Q: What are the two sequences?

A: The target is a toxin from Alphaproteobacteria, possibly a single domain of it: MAEYRLSERTRADLIDIYDFTESRFGKYQAEAYYAGLIRSFGLLADFPLIGQQVDELAAGYRRFRFQSHLIFYTVQPDHVEIRAILHGAQDIRPQLFD

The starting binder is a nanobody, numbered sequentially rather than by an antibody scheme: EVQLQASGGGFVQPGGSLRLSCAASGSLFSYDRWGWFRQAPGKEREFVSAIISDPDAISYYADSVKGRFTISRDNSKNTVYLQMNSLRAEDTATYYCAPLDLIGGPNGYDYWGQGTQVTVSS

In silico complex, binder last:
């Protein structure tokens, strides 16, 4: 019923986040962080409008925080599409969503 | 076992205010992400507001309640609040609170509890 899908960009972001977290904090922390991101995708699928609209960055995009990262997604007729996962401290500009 | 108790509902006239509280018991101290949801009869449960307390507090609101509702959390008392101002008839519903980590995916909805009724009527 509720469904999410990951863009190719998001799959790459997940790999980068896992690798960074593992290298700095170890495997257990990387696995826990990854699981938290996956649970957040499920939440967004169940409640697509929970995230903040950020049309100024990219038309139709919404943003939702998980710890140090921001999950960017769009709402589709029968699922949410997870578009990117970016660190909250970086300079987030519209060009990042091309 | 996780026990969630929403309270503070009642009858109020349009334009009035109510403050809802969410008390938690068990091991809920580990949850940093909390939400308020509501359900009117014959409708699906919808998102109202959420608060994420770590690393810094950030709040989310449904468009229909922005500027009227304020979510907050008292970490010393482990309580989540929803201040509802300028209430309208369309805000009439049963209001529920839950940790966001428990409501994603197919089994999350089993923990909703009874909720608290808010009725806005002349």
């Amino acid at each position: 019923m509720a469904e999410y899908r990951l863009s190719e960009r998001t799959r790459a972001d997940l790999i980068d986040i896992y690798d960074f977290t593992e290298s700095r904090f170890g495997k257990y922390q990387a696995e826990a962080y990854y699981a938290g991101l996956i649970r957040s995708f499920g939440l967004l699928a169940d409640f697509p409008l929970i995230g903040q609209q950020v049309d100024e960055l990219a038309a139709g995009y919404r943003r939702f925080r998980f710890q140090s990262h921001l999950i960017f997604y769009t709402v589709q007729p029968d699922h949410v599409e997870i578009r990117a996962i970016l660190h909250g401290a970086q300079d987030i500009r519209p060009q990042l969503f091309d | 076992e996780v026990q969630l108790q929403a309270s503070g509902g009642g009858f109020v006239q349009p334009g009035g205010s109510l403050r809802l509280s969410c008390a938690a018991s068990g091991s809920l101290f580990s949850y940093d992400r909390w939400g308020w949801f509501r359900q009117a009869p014959g409708k699906e449960r919808e998102f109202v507001s959420a608060i994420i307390s770590d690393p810094d507090a950030i709040s989310y609101y449904a468009d229909s309640v922005k500027g009227r509702f304020t979510i907050s959390r008292d970490n010393s008392k482990n309580t989540v609040y929803l201040q509802m101002n300028s209430l309208r008839a369309e805000d009439t519903a049963t209001y529920y609170c839950a940790p966001l980590d428990l409501i994603g995916g197919p089994n999350g909805y089993d923990y909703w509890g009874q909720g608290t009724q808010v009725t806005v009527s002349s």

Q: Where do they meet?

A: The site spans the target's helical residues around Ser40 and Leu43, the strand from Arg62 to Phe66, and loop residues including Phe47, Ile50 and Gln67. The nanobody covers it with all three CDR loops and part of its framework. All structures and outcomes here are computed, not measured.

Q: The first round puts leucine in place of the binder's Ile52, a CDR2 residue lying against target Phe64 and Arg65. What happens?

A: Computed binding goes up sharply, and this becomes the running best. Leucine touches the same residues, so the contacts alone don't explain the gain. Its branch point lies farther from the backbone, which may ease the fit.

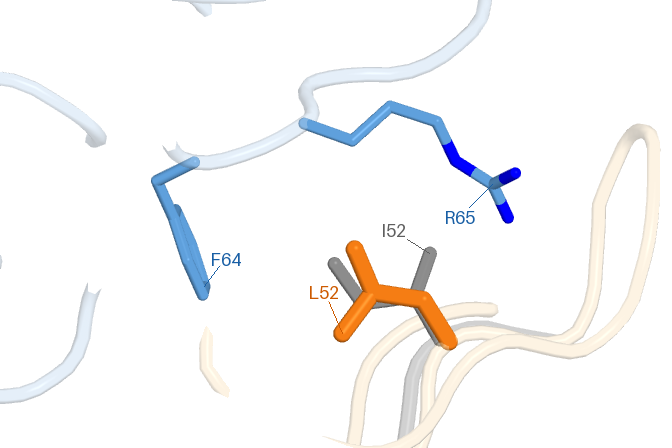
Leucine (orange) in place of Ile52 (gray), with target Phe64 and Arg65 (blue). Throughout, dashed lines are the polar contacts of just the one model drawn; the text goes by what most predictions agree on, which may be fewer bonds.

Q: What about asparagine in place of that Leu52, beside target Phe64 and Arg65?

A: The change is predicted to be very harmful, and no reliable binding arrangement emerges. Asparagine is close to leucine in size, but its polar amide probably suits the phenylalanine ring poorly.

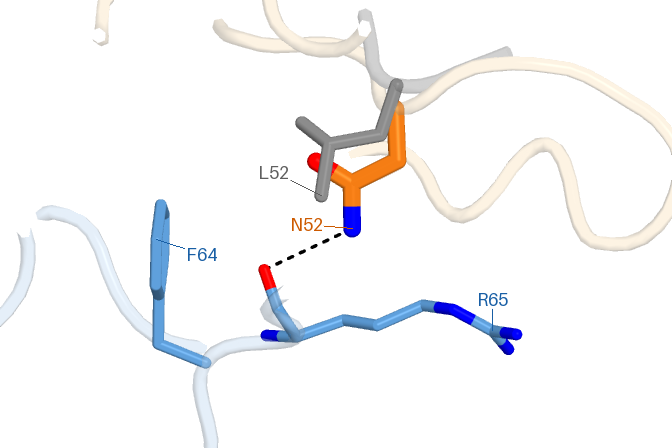
Asparagine in place of Leu52, with target Phe64 and Arg65.

Q: And histidine in place of Gly105 in CDR3, which has no consistent contact with the target?

A: Computed binding goes down. Histidine finds no steady partner either, while CDR2 loses its contacts from Leu52 to target Phe64, Pro55 to Gln67, and Asp56 to Arg65. Perhaps this loop cannot accommodate the ring without disturbing the fit elsewhere.

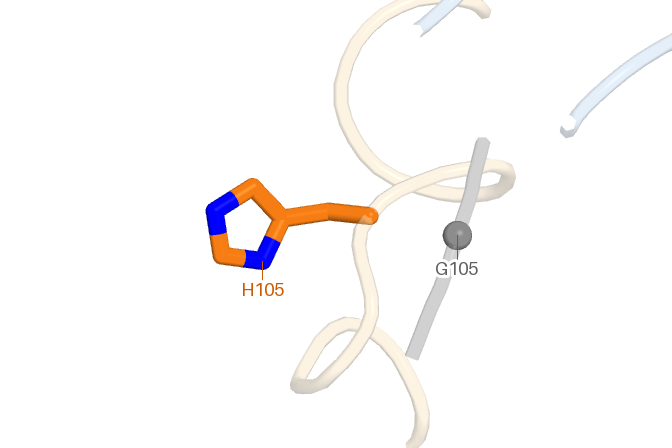
Histidine in place of Gly105, with no target residue near enough to draw.

Q: Next door, Pro106 only grazes target Met1. How does alanine do in its place?

A: It is computed to be favorable and joins Leu52 in the running best. Alanine has no lasting contact itself, but the backbone of binder Gly105 gains a hydrogen bond to target Asp46. Removing proline's ring plausibly frees the loop to reach it.

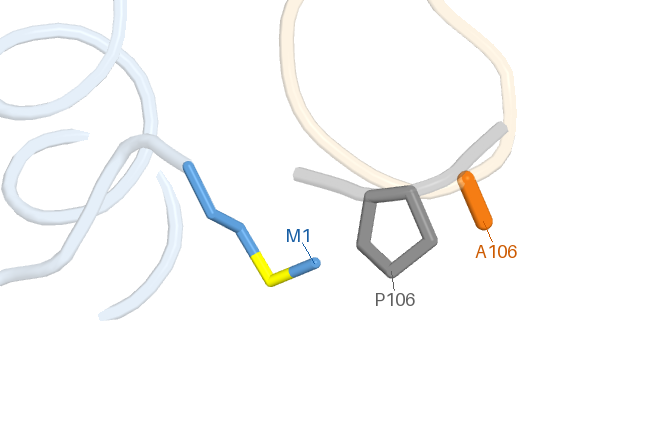
Alanine in place of Pro106, with target Met1.

Q: With Ala106 present, what if isoleucine returns in place of Leu52, against target Phe64 and Arg65?

A: Computed binding goes down steeply. Isoleucine keeps Phe64 but loses Arg65, and the hydrogen bond from binder Asp54's backbone to Arg65 disappears too. Side-chain shape seems to matter as well as hydrophobicity.

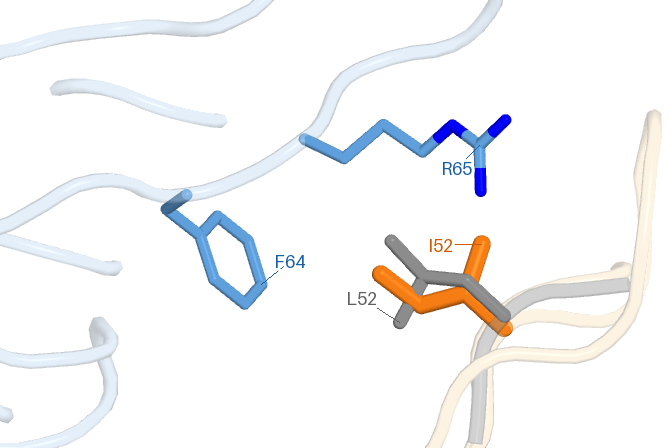
Isoleucine in place of Leu52, with target Phe64 and Arg65.

Q: Ile103 in CDR3 rests on target Leu43. What does proline do there?

A: It is predicted to be very harmful, leaving the nanobody without a trustworthy placement. Proline may both remove hydrophobic cover from Leu43 and constrain the loop.

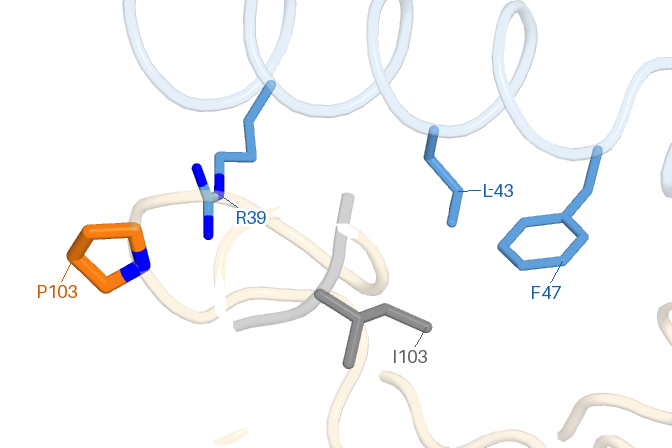
Proline in place of Ile103, overlaid on the earlier design's pose, with target Arg39, Leu43 and Phe47.

Q: Leu100, also in CDR3, touches the same target Leu43. How about glutamine in its place?

A: That is computed to be strongly unfavorable, and the docking becomes uncertain. A polar amide is probably a poor partner for this hydrophobic patch.

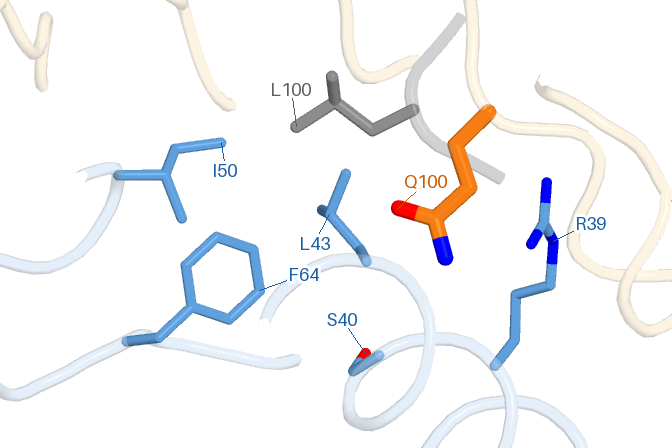
Glutamine in place of Leu100, with target Arg39, Ser40, Leu43, Ile50 and Phe64.

Q: What comes of tryptophan in place of Leu52, at target Phe64 and Arg65?

A: Computed binding goes down a long way. Tryptophan still touches both, but the backbones of binder Asp54 and Asp56 lose their hydrogen bonds to Arg65, and Pro55 leaves target Gln67. The bulky ring likely props CDR2 away from the strand.

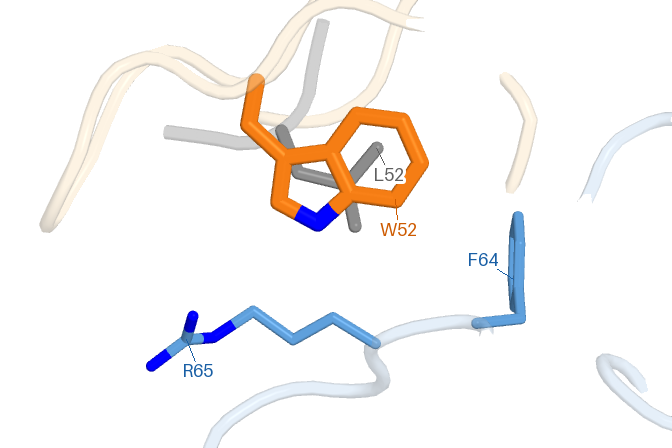
Tryptophan in place of Leu52, with target Phe64 and Arg65.

Q: Arg33 in CDR1 hydrogen-bonds to target Ser40 and the Arg65 backbone, and lies against Phe66. What about glutamine in its place?

A: The change is predicted to be very harmful. Glutamine merely brushes Phe64 and Arg65, and binder Leu52, Asp54 and Pro55 all lose contacts. It appears too short to link helix and strand as arginine does.

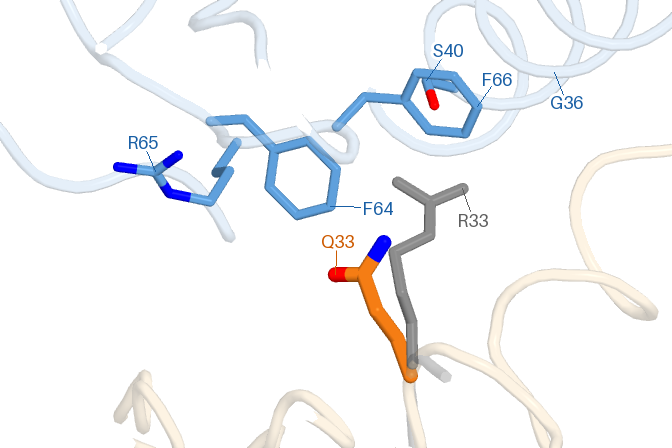
Glutamine in place of Arg33, with target Gly36, Ser40, Phe64, Arg65 and Phe66.

Q: And tyrosine in place of Arg33, facing target Ser40, Arg65 and Phe66?

A: It is computed to be highly unfavorable, with no dependable pose. A rigid ring with a single hydroxyl presumably cannot reproduce arginine's hydrogen bonds.

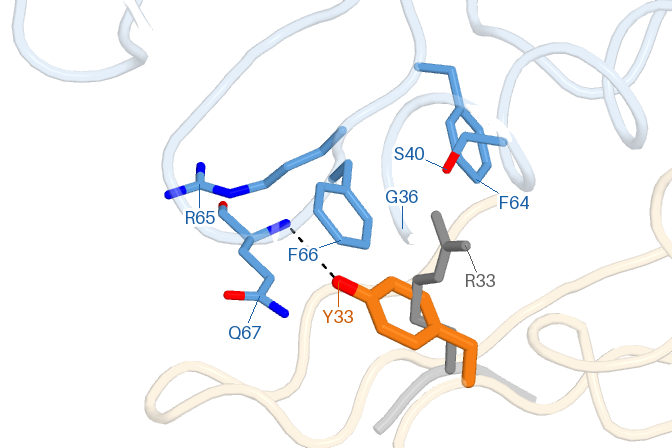
Tyrosine in place of Arg33, with target Gly36, Ser40 and Phe64 through Gln67.

Q: How does lysine fare in place of Arg33, among those same partners?

A: Computed binding goes down sharply, and again the complex is poorly defined. Lysine keeps the positive charge, so the position seems to need arginine's reach and its flat guanidinium group, which can donate hydrogen bonds in several directions.

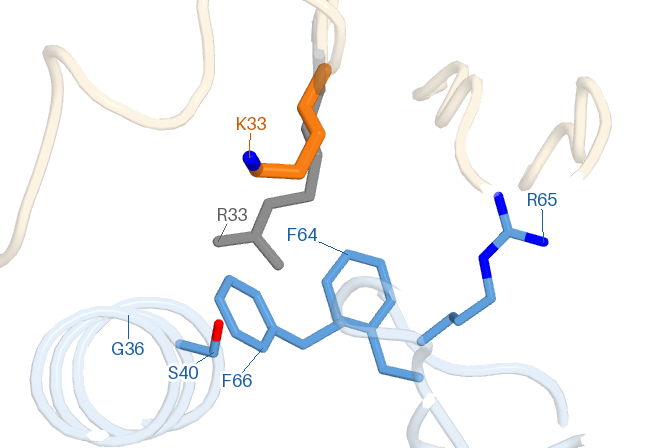
Lysine in place of Arg33, overlaid on the earlier design's pose, with target Gly36, Ser40, Phe64, Arg65 and Phe66.

Q: Leu102 in CDR3 makes no stable contact with the target. What does isoleucine do in its place?

A: It is predicted to be harmful. Isoleucine makes no stable contact either, so the interface offers no explanation.

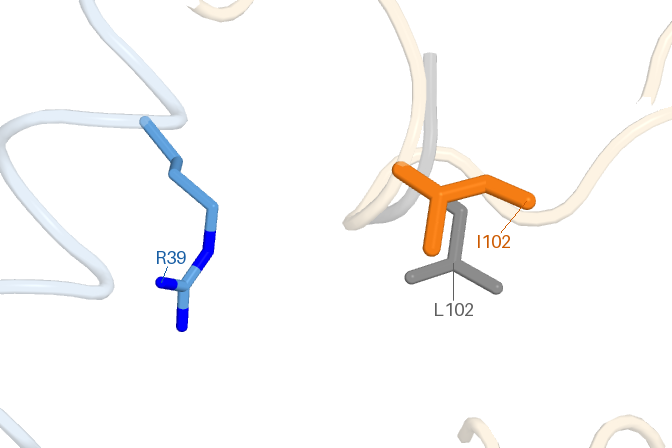
Isoleucine in place of Leu102, with target Arg39.

Q: What about tyrosine in place of Leu100, against target Leu43?

A: That is computed to be very unfavorable, and no convincing pose remains. Taken with the glutamine result, this suggests a spot that wants a nonpolar side chain of moderate size.

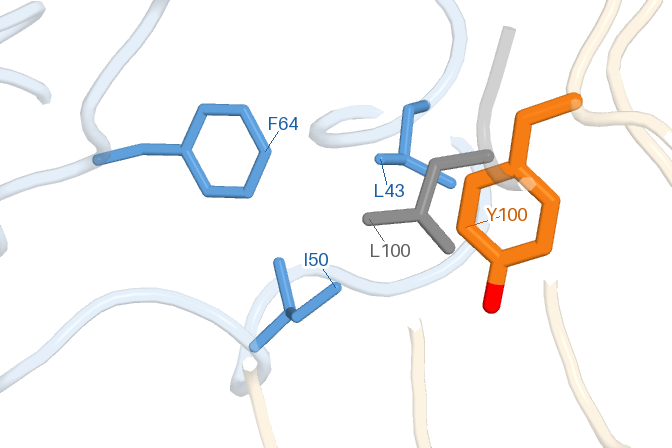
Tyrosine in place of Leu100, with target Leu43, Ile50 and Phe64.

Q: Asp101 in CDR3 lightly touches target Arg39. What happens with histidine in its place?

A: Computed binding goes down. Histidine's contact with Arg39 is just as faint, but the negative charge is gone, probably removing an attraction to the arginine.

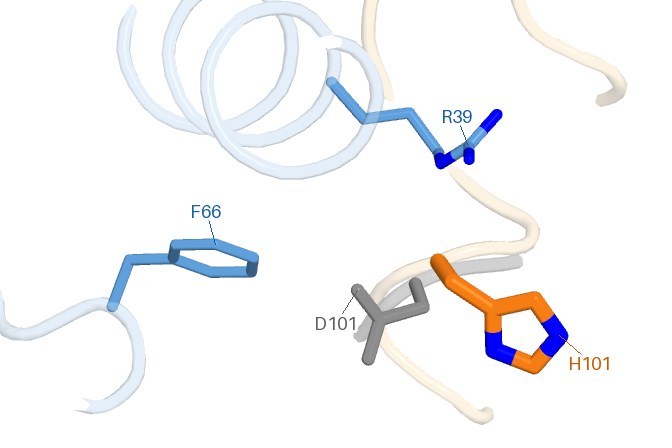
Histidine in place of Asp101, with target Arg39 and Phe66.

Q: Binder Gly105 now hydrogen-bonds to target Asp46 through its backbone. How does histidine do in its place this time?

A: The change is predicted to be helpful and enters the running best. Histidine keeps that bond and settles against target Ala2, while binder Asp101 gains a salt bridge with Arg39. The only difference from the earlier histidine round is alanine rather than proline at 106, which likely lets the loop position the ring usefully.

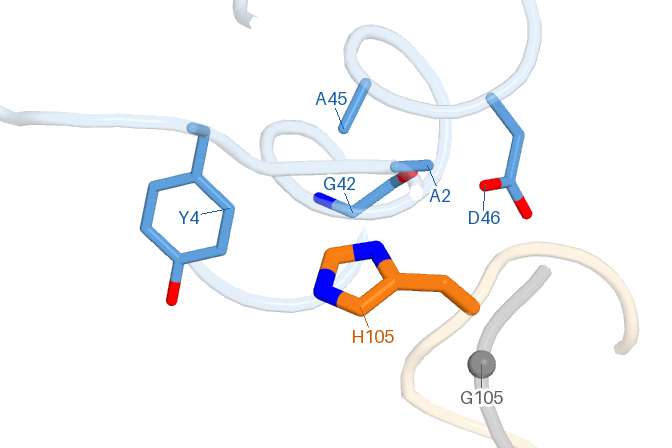
Histidine in place of Gly105, with target Ala2, Tyr4, Gly42, Ala45 and Asp46.

Q: Asp54 in CDR2 bonds to target Arg65 through its backbone. What about threonine in its place?

A: Computed binding goes down greatly. The nanobody shifts and threonine holds no steady contact. Binder Pro55 loses target Gln67, Asp56 loses its bond to Arg65, and Tyr60 loses Gly51. Aspartate may support the loop shape that presents those backbone groups.

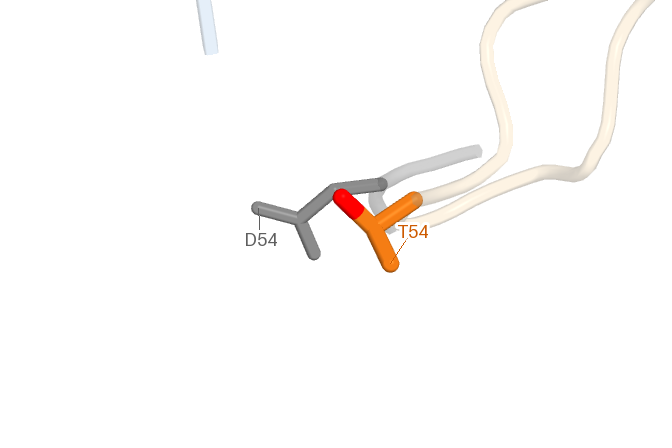
Threonine in place of Asp54, with the old binder overlaid on the new pose and no target residue near enough to draw.

Q: Which design is best overall?

A: The one carrying Leu52, His105 and Ala106. Its predicted binding is far better than the starting design's, and its interface is modelled with confidence: EVQLQASGGGFVQPGGSLRLSCAASGSLFSYDRWGWFRQAPGKEREFVSAILSDPDAISYYADSVKGRFTISRDNSKNTVYLQMNSLRAEDTATYYCAPLDLIGHANGYDYWGQGTQVTVSS

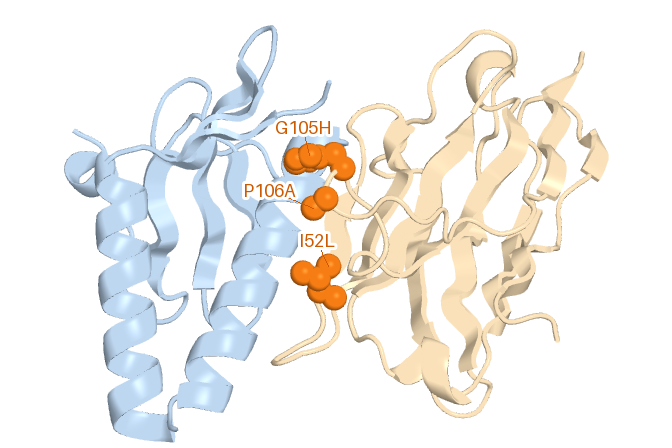
The whole final complex, with the target pale blue, the binder pale orange and the side chains that differ from the start as orange spheres.

Q: What does this target want from a binder?

A: The predictions favor arginine at binder position 33, reaching target Ser40 and Phe66, and leucine at 52 against Phe64 and Arg65. Along that strand they favor keeping Asp54, in a CDR2 whose backbone bonds to Arg65.

On the helix, they favor aliphatic Leu100 and Ile103 over target Leu43, with acidic Asp101 facing Arg39. Histidine at 105 is favored when alanine, not proline, follows it. Framework Phe37, Phe47 and Trp112 cover the target's own Phe47, and Tyr60 meets the strand, though no round tests these.

They disfavor polar or bulky aromatic side chains at 52 and 100, and proline at 103. Even conservative swaps, such as lysine at 33 or isoleucine at 52 or 102, lower computed binding.